# Editing an antibody against bacterial thioredoxin

The target is bacterial thioredoxin: MKEISDNTFNKEITENNVPVVVDFWAPWCGPCKMITPVMEELDKQYSGKAKFVKVNVDENPTTSQQFRISSIPTIMVFKDGKPVENMVGFRPKSDIEQILNRHI

The starting antibody Fv, with each chain numbered sequentially: VH: QVQLVQSGAEVKKPGSSVKVSCKASGYIFILYGIEWVRQAPGQGLEWMGIIAPSLGQTDYNQRFKGRVTITADESTSTAYMELSSLRSEDTAVYYCARYLKEHGRGLALWGQGTLVTVSS VL: DIVMTQTPLSLSVTPGQPASISCRSSQSFPPAIAALVVHWYLQKPGQSPQLLIYELSKRASGVPDRFSGSGSGTDFTLKISRVEAEDVGVYYCMQDLQQPHTFGQGTKLEIK

Structure prediction before any mutation:
Amino acid sequence: MKEISDNTFNKEITENNVPVVVDFWAPWCGPCKMITPVMEELDKQYSGKAKFVKVNVDENPTTSQQFRISSIPTIMVFKDGKPVENMVGFRPKSDIEQILNRHI
Amino acid sequence: QVQLVQSGAEVKKPGSSVKVSCKASGYIFILYGIEWVRQAPGQGLEWMGIIAPSLGQTDYNQRFKGRVTITADESTSTAYMELSSLRSEDTAVYYCARYLKEHGRGLALWGQGTLVTVSS
Amino acid sequence: DIVMTQTPLSLSVTPGQPASISCRSSQSFPPAIAALVVHWYLQKPGQSPQLLIYELSKRASGVPDRFSGSGSGTDFTLKISRVEAEDVGVYYCMQDLQQPHTFGQGTKLEIK
Repeated sequence: MKEISDNTFNKEITENNVPVVVDFWAPWCGPCKMITPVMEELDKQYSGKAKFVKVNVDENPTTSQQFRISSIPTIMVFKDGKPVENMVGFRPKSDIEQILNRHI
Repeated sequence: QVQLVQSGAEVKKPGSSVKVSCKASGYIFILYGIEWVRQAPGQGLEWMGIIAPSLGQTDYNQRFKGRVTITADESTSTAYMELSSLRSEDTAVYYCARYLKEHGRGLALWGQGTLVTVSS
Repeated sequence: DIVMTQTPLSLSVTPGQPASISCRSSQSFPPAIAALVVHWYLQKPGQSPQLLIYELSKRASGVPDRFSGSGSGTDFTLKISRVEAEDVGVYYCMQDLQQPHTFGQGTKLEIK
């Protein structure tokens, strides 16, 4: 799963024909670690249908502040460069699939 | 390289409070998640809490609920841990720590520690 | 709270001999999770703790290859293949899956 930064965020969100799923995380976040294998599995499962990227909030304050990220994990779905979903807190794989499938 | 430099040792009376500082120095001016750990004399390590300044998020170990406050000042790249209503059992060395990206999720960077002695 | 229980709490080892420290968590960690959240620290006399093993089995920079970490489920192990005098100190396992983050009680390693 590709790690992106403040400098590359806008390009990664806007230069895609498919929805972009963004995982806001940090290494000290326990629930973020529980989501890691789920997100890697979904990245493979949705290959060609959605793009999965992650943003370390400690390293990327501009992006985190832009989207008012105040709690992690937070998973956002972007379509056509615009946020369409905002999932705060741990979510099981099925919840993420259900929400993402609305935008495919 | 990045360093965490803590304030000096303190002697406090029971019932008072202490505020320990942890200054991040080096190239990185954005405060990463800073965790606080204490160690009473001859005892093990005890996690106290964390501040994630970029999020405005703090989380505390419940055993310190109501007595610990962790804050940060972005302009000085300094985190603070304040412990109130001090008891003799709070005599300990207080550490700040954080991860380094090249060492994954482990706490790879530790301050030198601050001894707080609580005695009447 | 996830309790991390270390055994032994103290061990005395002849230089050149192996040592093994056990850490048991109060709840099971799936393999992919354990590989992210279990860490080991060494505190040498008079020093701050230092990261020894991170993410279950990865050695921190400067840590000799005689140190290794492993485990699964509830059982995690730090091994030292040949103890040297510089290895004296207190070893702590730690989990950071769930807050509060918790350490084991510590294992004091001494040289005979």

All structures here are modeled, so every effect on binding is a prediction, not a measurement.

## Round 1: heavy Y32K and light V37A

Heavy Y32K in CDR-H1 and light V37A in CDR-L1 together have a strongly positive predicted effect. The old tyrosine lies against two acidic target residues, D58 and E59. Lysine keeps both contacts and forms a salt bridge with E59, while heavy K101 loses its own. On the light chain, the smaller alanine still touches target K33.

Elsewhere, heavy S54 gains a hydrogen bond to target D58, heavy Q57 eases off target W28, and heavy R105 comes near the like charge of target K33. A positive side chain suits the acidic patch, but either edit could account for the gain. Both carry forward in the reference, the best design so far.

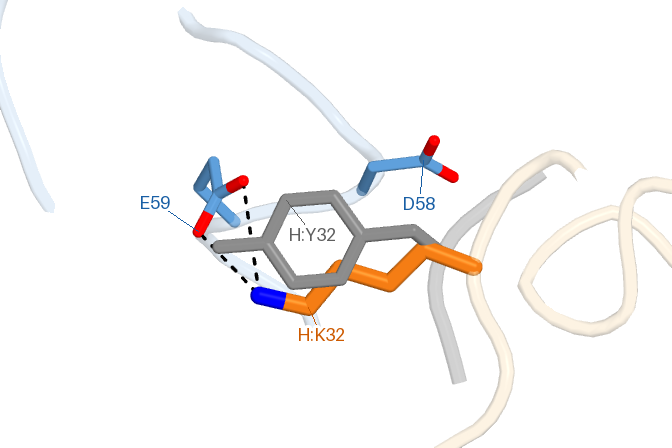
Heavy Y32K beside target D58 and E59, with the old side chain in gray, the new one in orange and target residues in blue. The close-ups each come from a single predicted structure, whose polar contacts are dashed; only those that persist from model to model count as bonds in the text.

## Round 2: heavy Q57R

The predicted effect of heavy Q57R, in CDR-H2, is positive. Glutamine only grazes target W28, and the longer arginine makes similarly faint contact with target W28 and I72. So small a difference does not explain the improvement. The edit joins the reference.

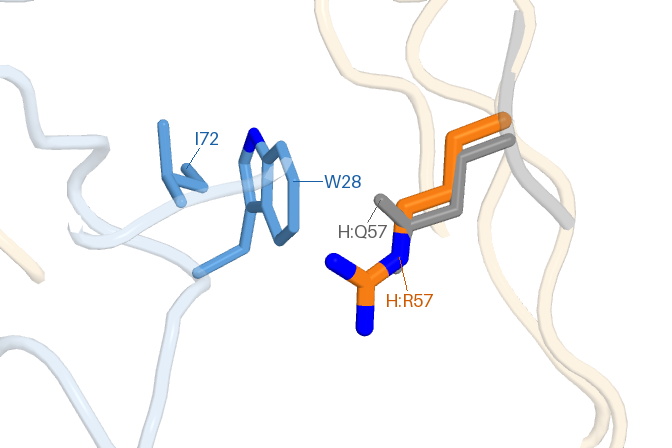
Heavy Q57R with target W28 and I72.

## Round 3: light L36Y

Light L36Y puts an aromatic ring into CDR-L1, and the predicted effect is strongly negative. Tyrosine rests against target K33 and T36 just as leucine does, and light L97 gains a contact with target G30. The ring may be too bulky or rigid here, though the contacts show no clear cause. The reference keeps leucine.

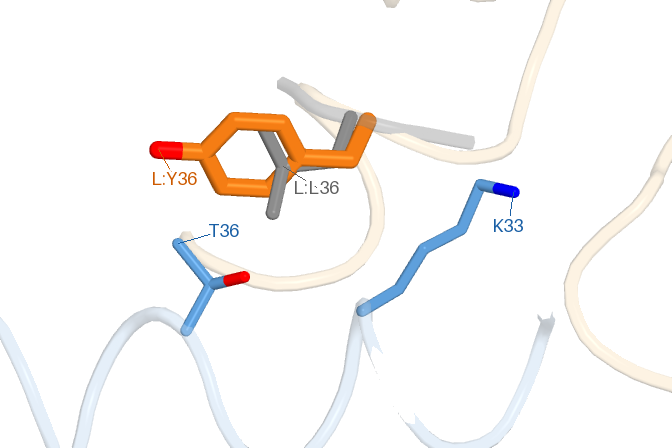
Light L36Y with target K33 and T36.

## Round 4: light A37Y

Next door, light A37Y also has a strongly negative predicted effect. Alanine sits against target K33, but with tyrosine the complex cannot be modeled with confidence, leaving the new contacts unknown. A plausible reading is that a spot suited to a methyl group has no room for a ring. Alanine stays.

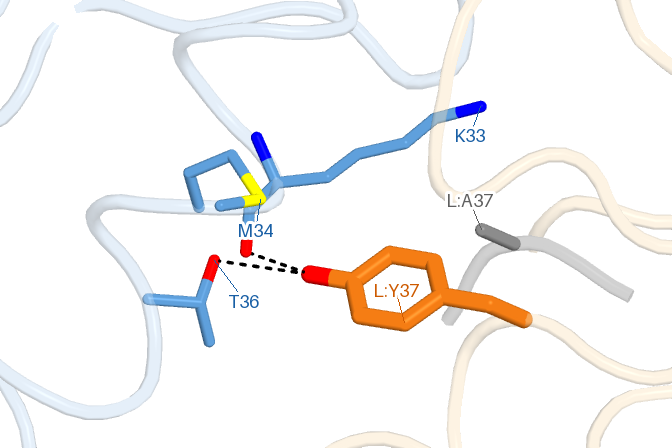
Light A37Y with target K33, M34 and T36.

## Round 5: light L36E

For light L36E, the predicted effect is strongly negative. An acid might seem a natural partner for target K33, yet glutamate forms no salt bridge and simply takes over leucine's contacts with target K33 and T36. Light D96 loses its backbone hydrogen bond to that lysine, while light L97 picks up target G30 and M34. Partly burying an unpaired charge may be the cost, and the edit is dropped.

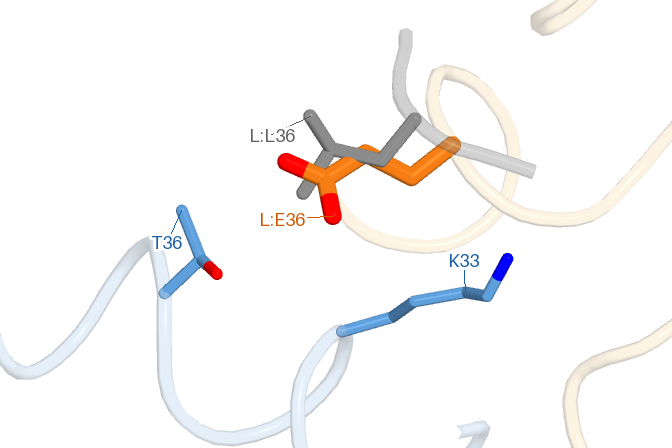
Light L36E beside target K33 and T36.

## Round 6: heavy I50L and heavy Y99K

Pairing heavy I50L in CDR-H2 with heavy Y99K in CDR-H3 gives a negative predicted effect. Leucine preserves isoleucine's contact with target W28. Lysine, like the tyrosine it replaces, lies against target P27 and W28, and it adds a hydrogen bond to the P27 backbone. However, it also brings a positive charge close to target K33.

That repulsion and the loss of a flat ring against proline and tryptophan could explain the decline, although the leucine may contribute. Neither edit is kept.

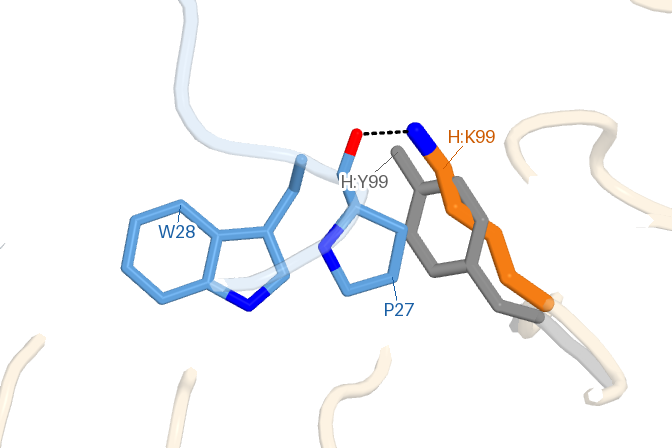
Heavy Y99K with target P27 and W28.

## Round 7: heavy R105S and light D96N

Heavy R105S in CDR-H3 and light D96N in CDR-L3 come out about neutral in predicted effect. Serine keeps arginine's contact with target P27, trades packing against target K33 for a hydrogen bond, and removes a positive charge near target K54. Asparagine gives up aspartate's salt bridge and backbone hydrogen bond to target K33, and only brushes the surface. Relieving a repulsion may offset losing an attraction. The reference is unchanged.

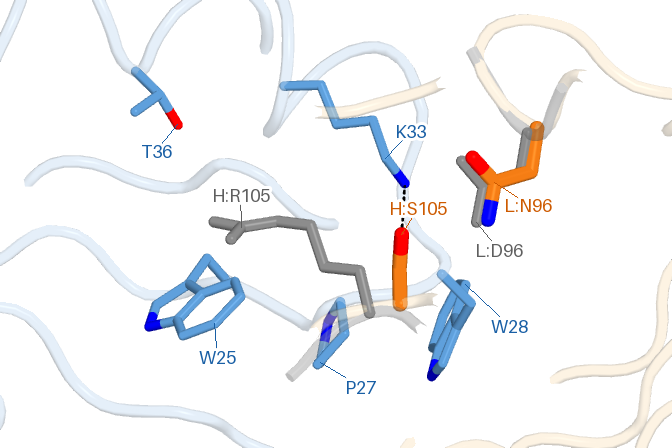
Heavy R105S and light D96N with target W25, P27, W28, K33 and T36.

## Round 8: light L36Q

With light L36Q, the predicted effect is strongly negative. Glutamine retains leucine's packing and even adds hydrogen bonds to target T36 and the backbone of target K33. Such bonds need not be a net gain, because a polar group must shed water to make them.

Tyrosine, glutamate and glutamine all touch the same residues and all fare much worse, which suggests that this position favors a compact, nonpolar side chain. Leucine remains.

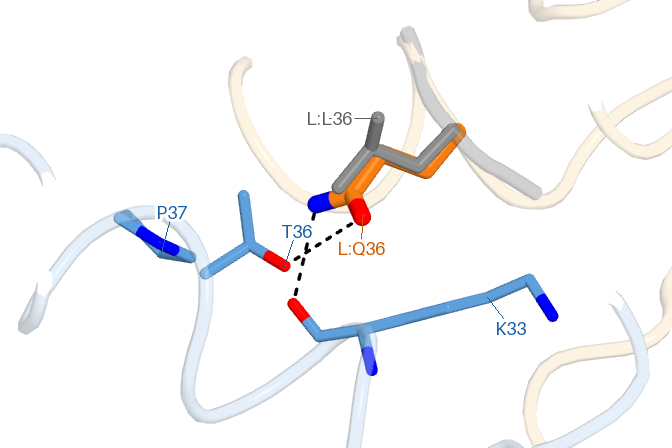
Light L36Q with target K33, T36 and P37.

## Round 9: heavy G104F and light A32V

Heavy G104F in CDR-H3 arrives with light A32V in CDR-L1, and their predicted effect is negative. Glycine just reaches target P27, whereas phenylalanine finds no lasting contact. Valine meets target P37 as alanine does, and light L97 gains target G30.

The contacts leave the decline unexplained. The heavy loop may need glycine's flexibility, or valine may fit less well. Both edits are set aside.

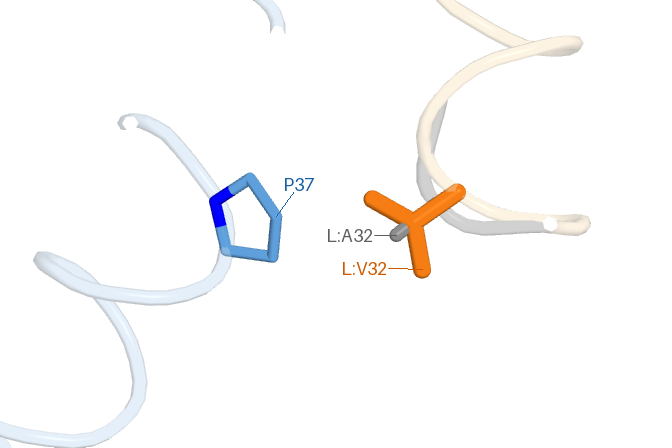
Light A32V beside target P37.

## Round 10: heavy L55M and light D96W

A strongly negative predicted effect follows from heavy L55M in CDR-H2 and light D96W. In the reference, the leucine nestles among target W28, V57, I69, S70 and I72, a largely hydrophobic patch, while the aspartate pairs with target K33.

The variant yields no reliable binding geometry. Methionine may match the patch less well, or tryptophan may crowd the lysine, but the two cannot be separated. The reference stands.

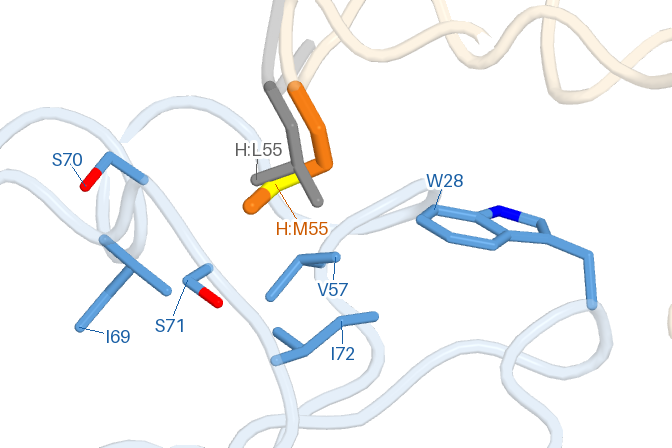
Heavy L55M with target W28, V57, I69, S70, S71 and I72.

## Round 11: heavy G104L and light Q99M

The predicted effect is negative for heavy G104L combined with light Q99M in CDR-L3. Leucine skims target P27, much as glycine does. Methionine lightly touches target W28, where glutamine has no consistent contact.

Both designs that replace heavy G104 fall behind, hinting that glycine helps shape the loop, though each carries a second edit. Neither change carries forward.

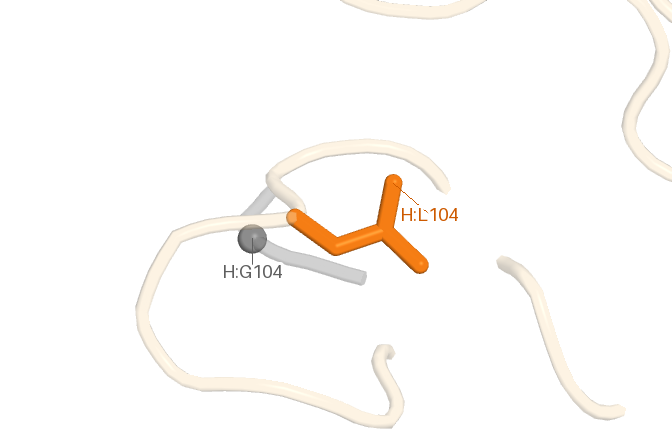
Heavy G104L, with no target residue near enough to be drawn.

## Round 12: heavy G33S and heavy R105E

Together, heavy G33S in CDR-H1 and heavy R105E have a roughly neutral predicted effect. Glycine bonds to target D58 through its backbone; serine hydrogen-bonds to both D58 and target W28, and leans on the tryptophan. Glutamate keeps arginine's contact with target P27 and ends the repulsion near target K54, but no longer packs against target K33.

Meanwhile, a backbone hydrogen bond to target K33 passes from light D96 to light L36, light L97 gains target G30, and heavy K32 loses its packing with target D58. These trades appear to cancel, and the reference stays as it is.

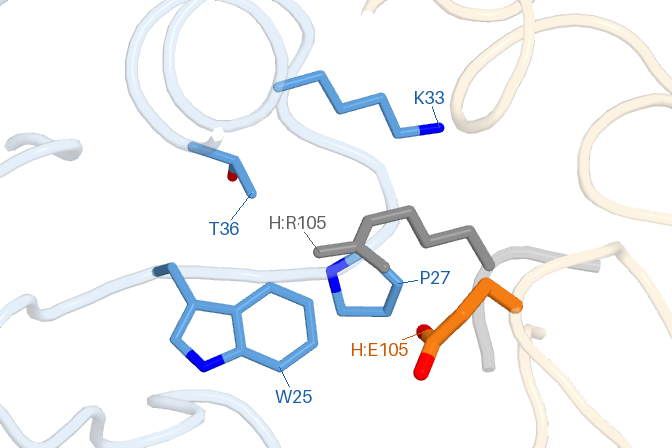
Heavy R105E with target W25, P27, K33 and T36.

## Round 13: light A32V and light I33R

Light A32V and light I33R, neighbors in CDR-L1, produce a strongly negative predicted effect. In the reference, alanine touches target P37 and isoleucine covers target M34 and P37, a nonpolar stretch of helix. The edited antibody has no dependable placement on the target.

Arginine's charge seems a poor match for that surface, but the valine also appears in the unfavorable pair of round 9 and may share the blame. Both are discarded.

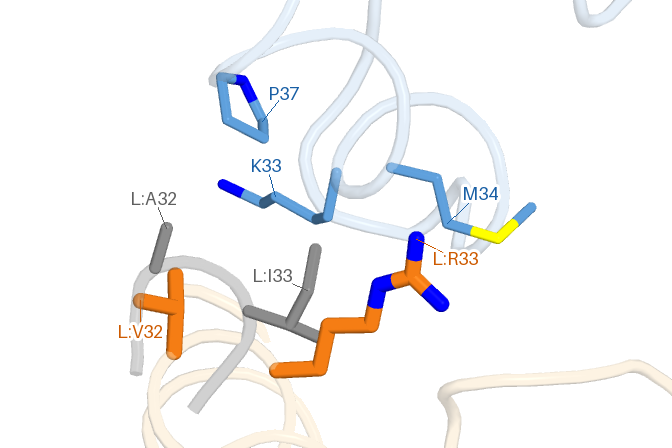
Light I33R and A32V with target K33, M34 and P37.

## Round 14: heavy K32N and heavy Y99K

When heavy K32N accompanies heavy Y99K, the predicted effect is strongly negative. The modeled complex is too uncertain to give new contacts. Still, neutral asparagine cannot reproduce the salt bridge to target E59, and lysine lacks the ring that lies against target P27 and W28. Weakening both sites at once is a reasonable explanation. The reference retains heavy K32 and Y99.

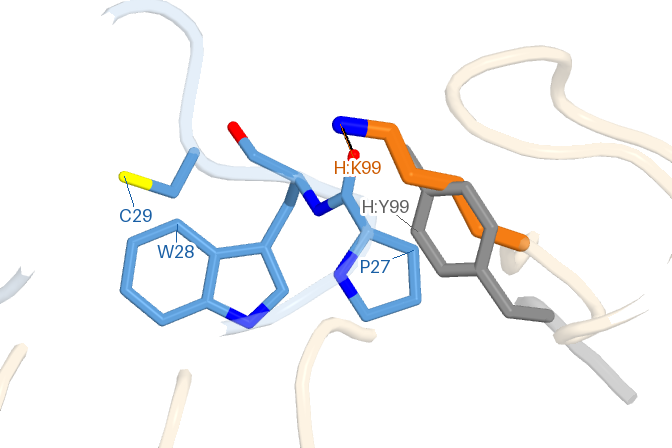
Heavy Y99K with target P27, W28 and C29.

## Round 15: heavy I50V and heavy L55T

Heavy I50V and heavy L55T shrink two CDR-H2 side chains, with a strongly negative predicted effect. Both original residues press against target W28, and the leucine also spans the patch around target V57, I69 and I72. No trustworthy arrangement emerges for the variant. Shorter side chains, one of them polar, probably cover this hydrophobic surface poorly. Neither is adopted.

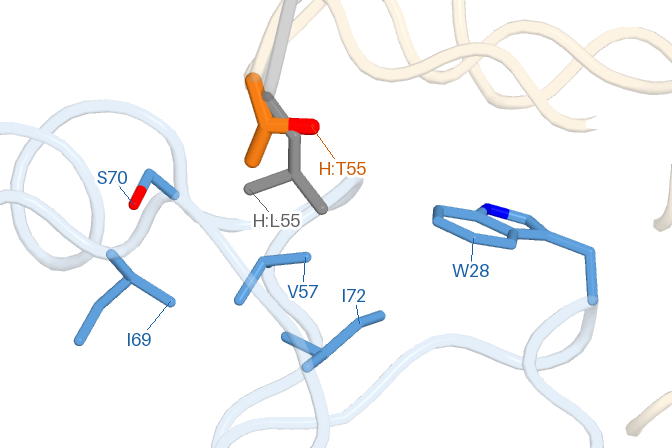
Heavy L55T with target W28, V57, I69, S70 and I72.

## Round 16: heavy R57Y and light D96N

For heavy R57Y with light D96N, the predicted effect is positive. Where arginine only grazes target W28 and I72, tyrosine packs against the tryptophan. Asparagine loses the salt bridge to target K33 but this time keeps the backbone hydrogen bond.

The added aromatic contact is a plausible source of the gain, though neither edit is tested alone. The salt bridge seems dispensable in this setting. Both edits enter the reference.

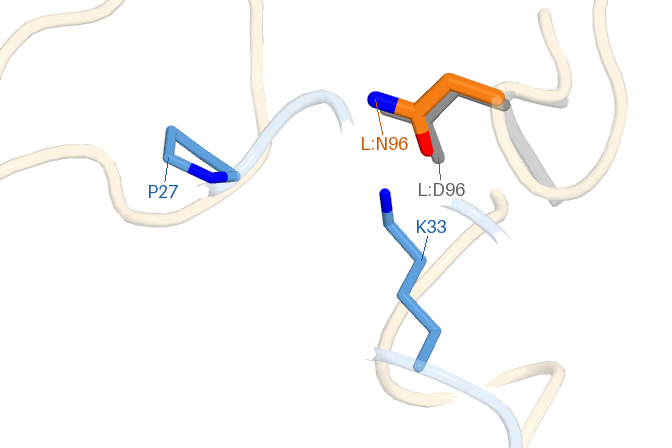
Light D96N with target P27 and K33.

## Round 17: heavy L31G and light L97R

Against the new reference, heavy L31G in CDR-H1 and light L97R in CDR-L3 have a negative predicted effect. Heavy L31 makes no stable target contact, and glycine there scarcely reaches target D58. Light L97 rests on target G30, whereas arginine only brushes target G30, P31 and K33. Looser packing or a more flexible heavy loop could be responsible. Both leucines stay.

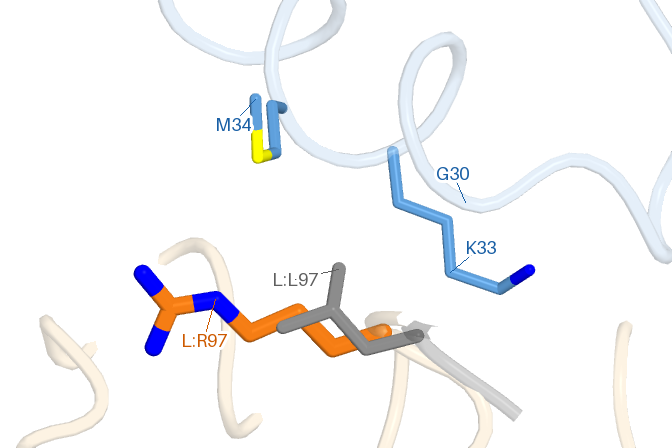
Light L97R with target G30, K33 and M34.

## Round 18: heavy I50W and heavy Y99L

The predicted effect of heavy I50W plus heavy Y99L is strongly negative. Isoleucine and tyrosine both contact target W28 in the reference, and the tyrosine also meets target P27. The variant cannot be positioned reliably, so any cause is an inference: tryptophan may overfill one site while leucine underfills the other. The reference holds.

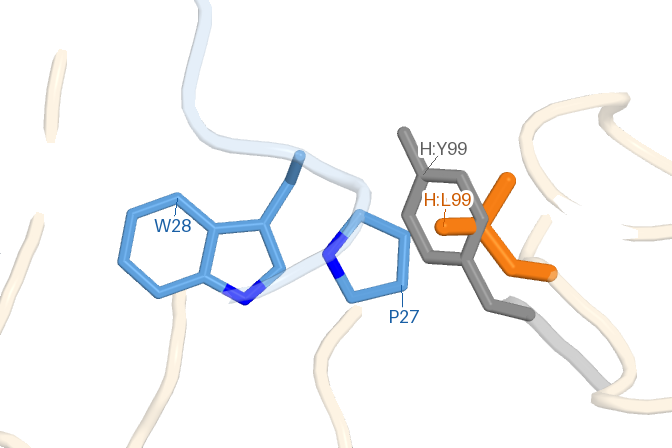
Heavy Y99L with target P27 and W28.

## The best design

The design from round 16 ranks highest, with predicted binding far better than the start. It carries heavy Y32K, heavy Q57Y (by way of arginine), light V37A and light D96N.

Its sequence: VH: QVQLVQSGAEVKKPGSSVKVSCKASGYIFILKGIEWVRQAPGQGLEWMGIIAPSLGYTDYNQRFKGRVTITADESTSTAYMELSSLRSEDTAVYYCARYLKEHGRGLALWGQGTLVTVSS VL: DIVMTQTPLSLSVTPGQPASISCRSSQSFPPAIAALAVHWYLQKPGQSPQLLIYELSKRASGVPDRFSGSGSGTDFTLKISRVEAEDVGVYYCMQNLQQPHTFGQGTKLEIK

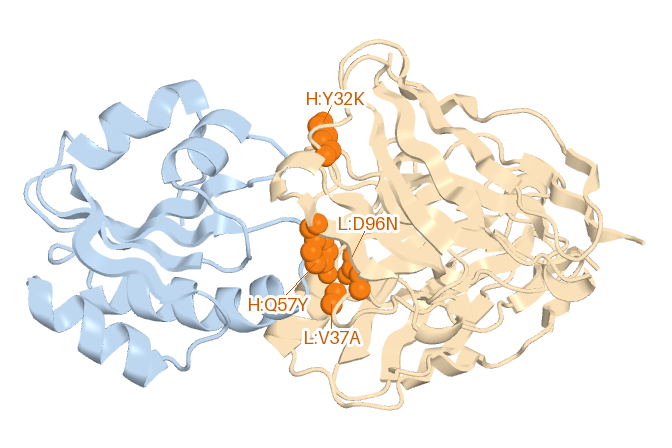
The whole final complex, with the target in pale blue, the antibody in pale orange and side chains that differ from the start as orange spheres.

## What this target wants from a binder

The predictions favor a hydrophobic cradle around target W28, built from heavy I50, A52, L55, Y57 and Y99. Heavy L55 extends it to target V57, I69 and I72, and heavy Y99 to target P27. Beside it, the favored arrangement is polar: heavy K32 forms a salt bridge with target E59, while heavy G33 and S54 hydrogen-bond to target D58 and the V57 backbone, respectively.

Along the target helix from G30 to P37, the models prefer small or medium nonpolar side chains, as at light A32, I33, L36, A37 and L97. Single edits make the clearest case for leucine at light 36 and against a large ring at light 37. Charge seems more negotiable at heavy 105 and light 96, where asparagine retains a backbone hydrogen bond to target K33.

The predictions argue against added bulk or polarity along that helix, even when it brings new hydrogen bonds. On the evidence of paired edits, they also discourage replacing heavy G104 or disturbing heavy I50, L55 and Y99 around the target's W28.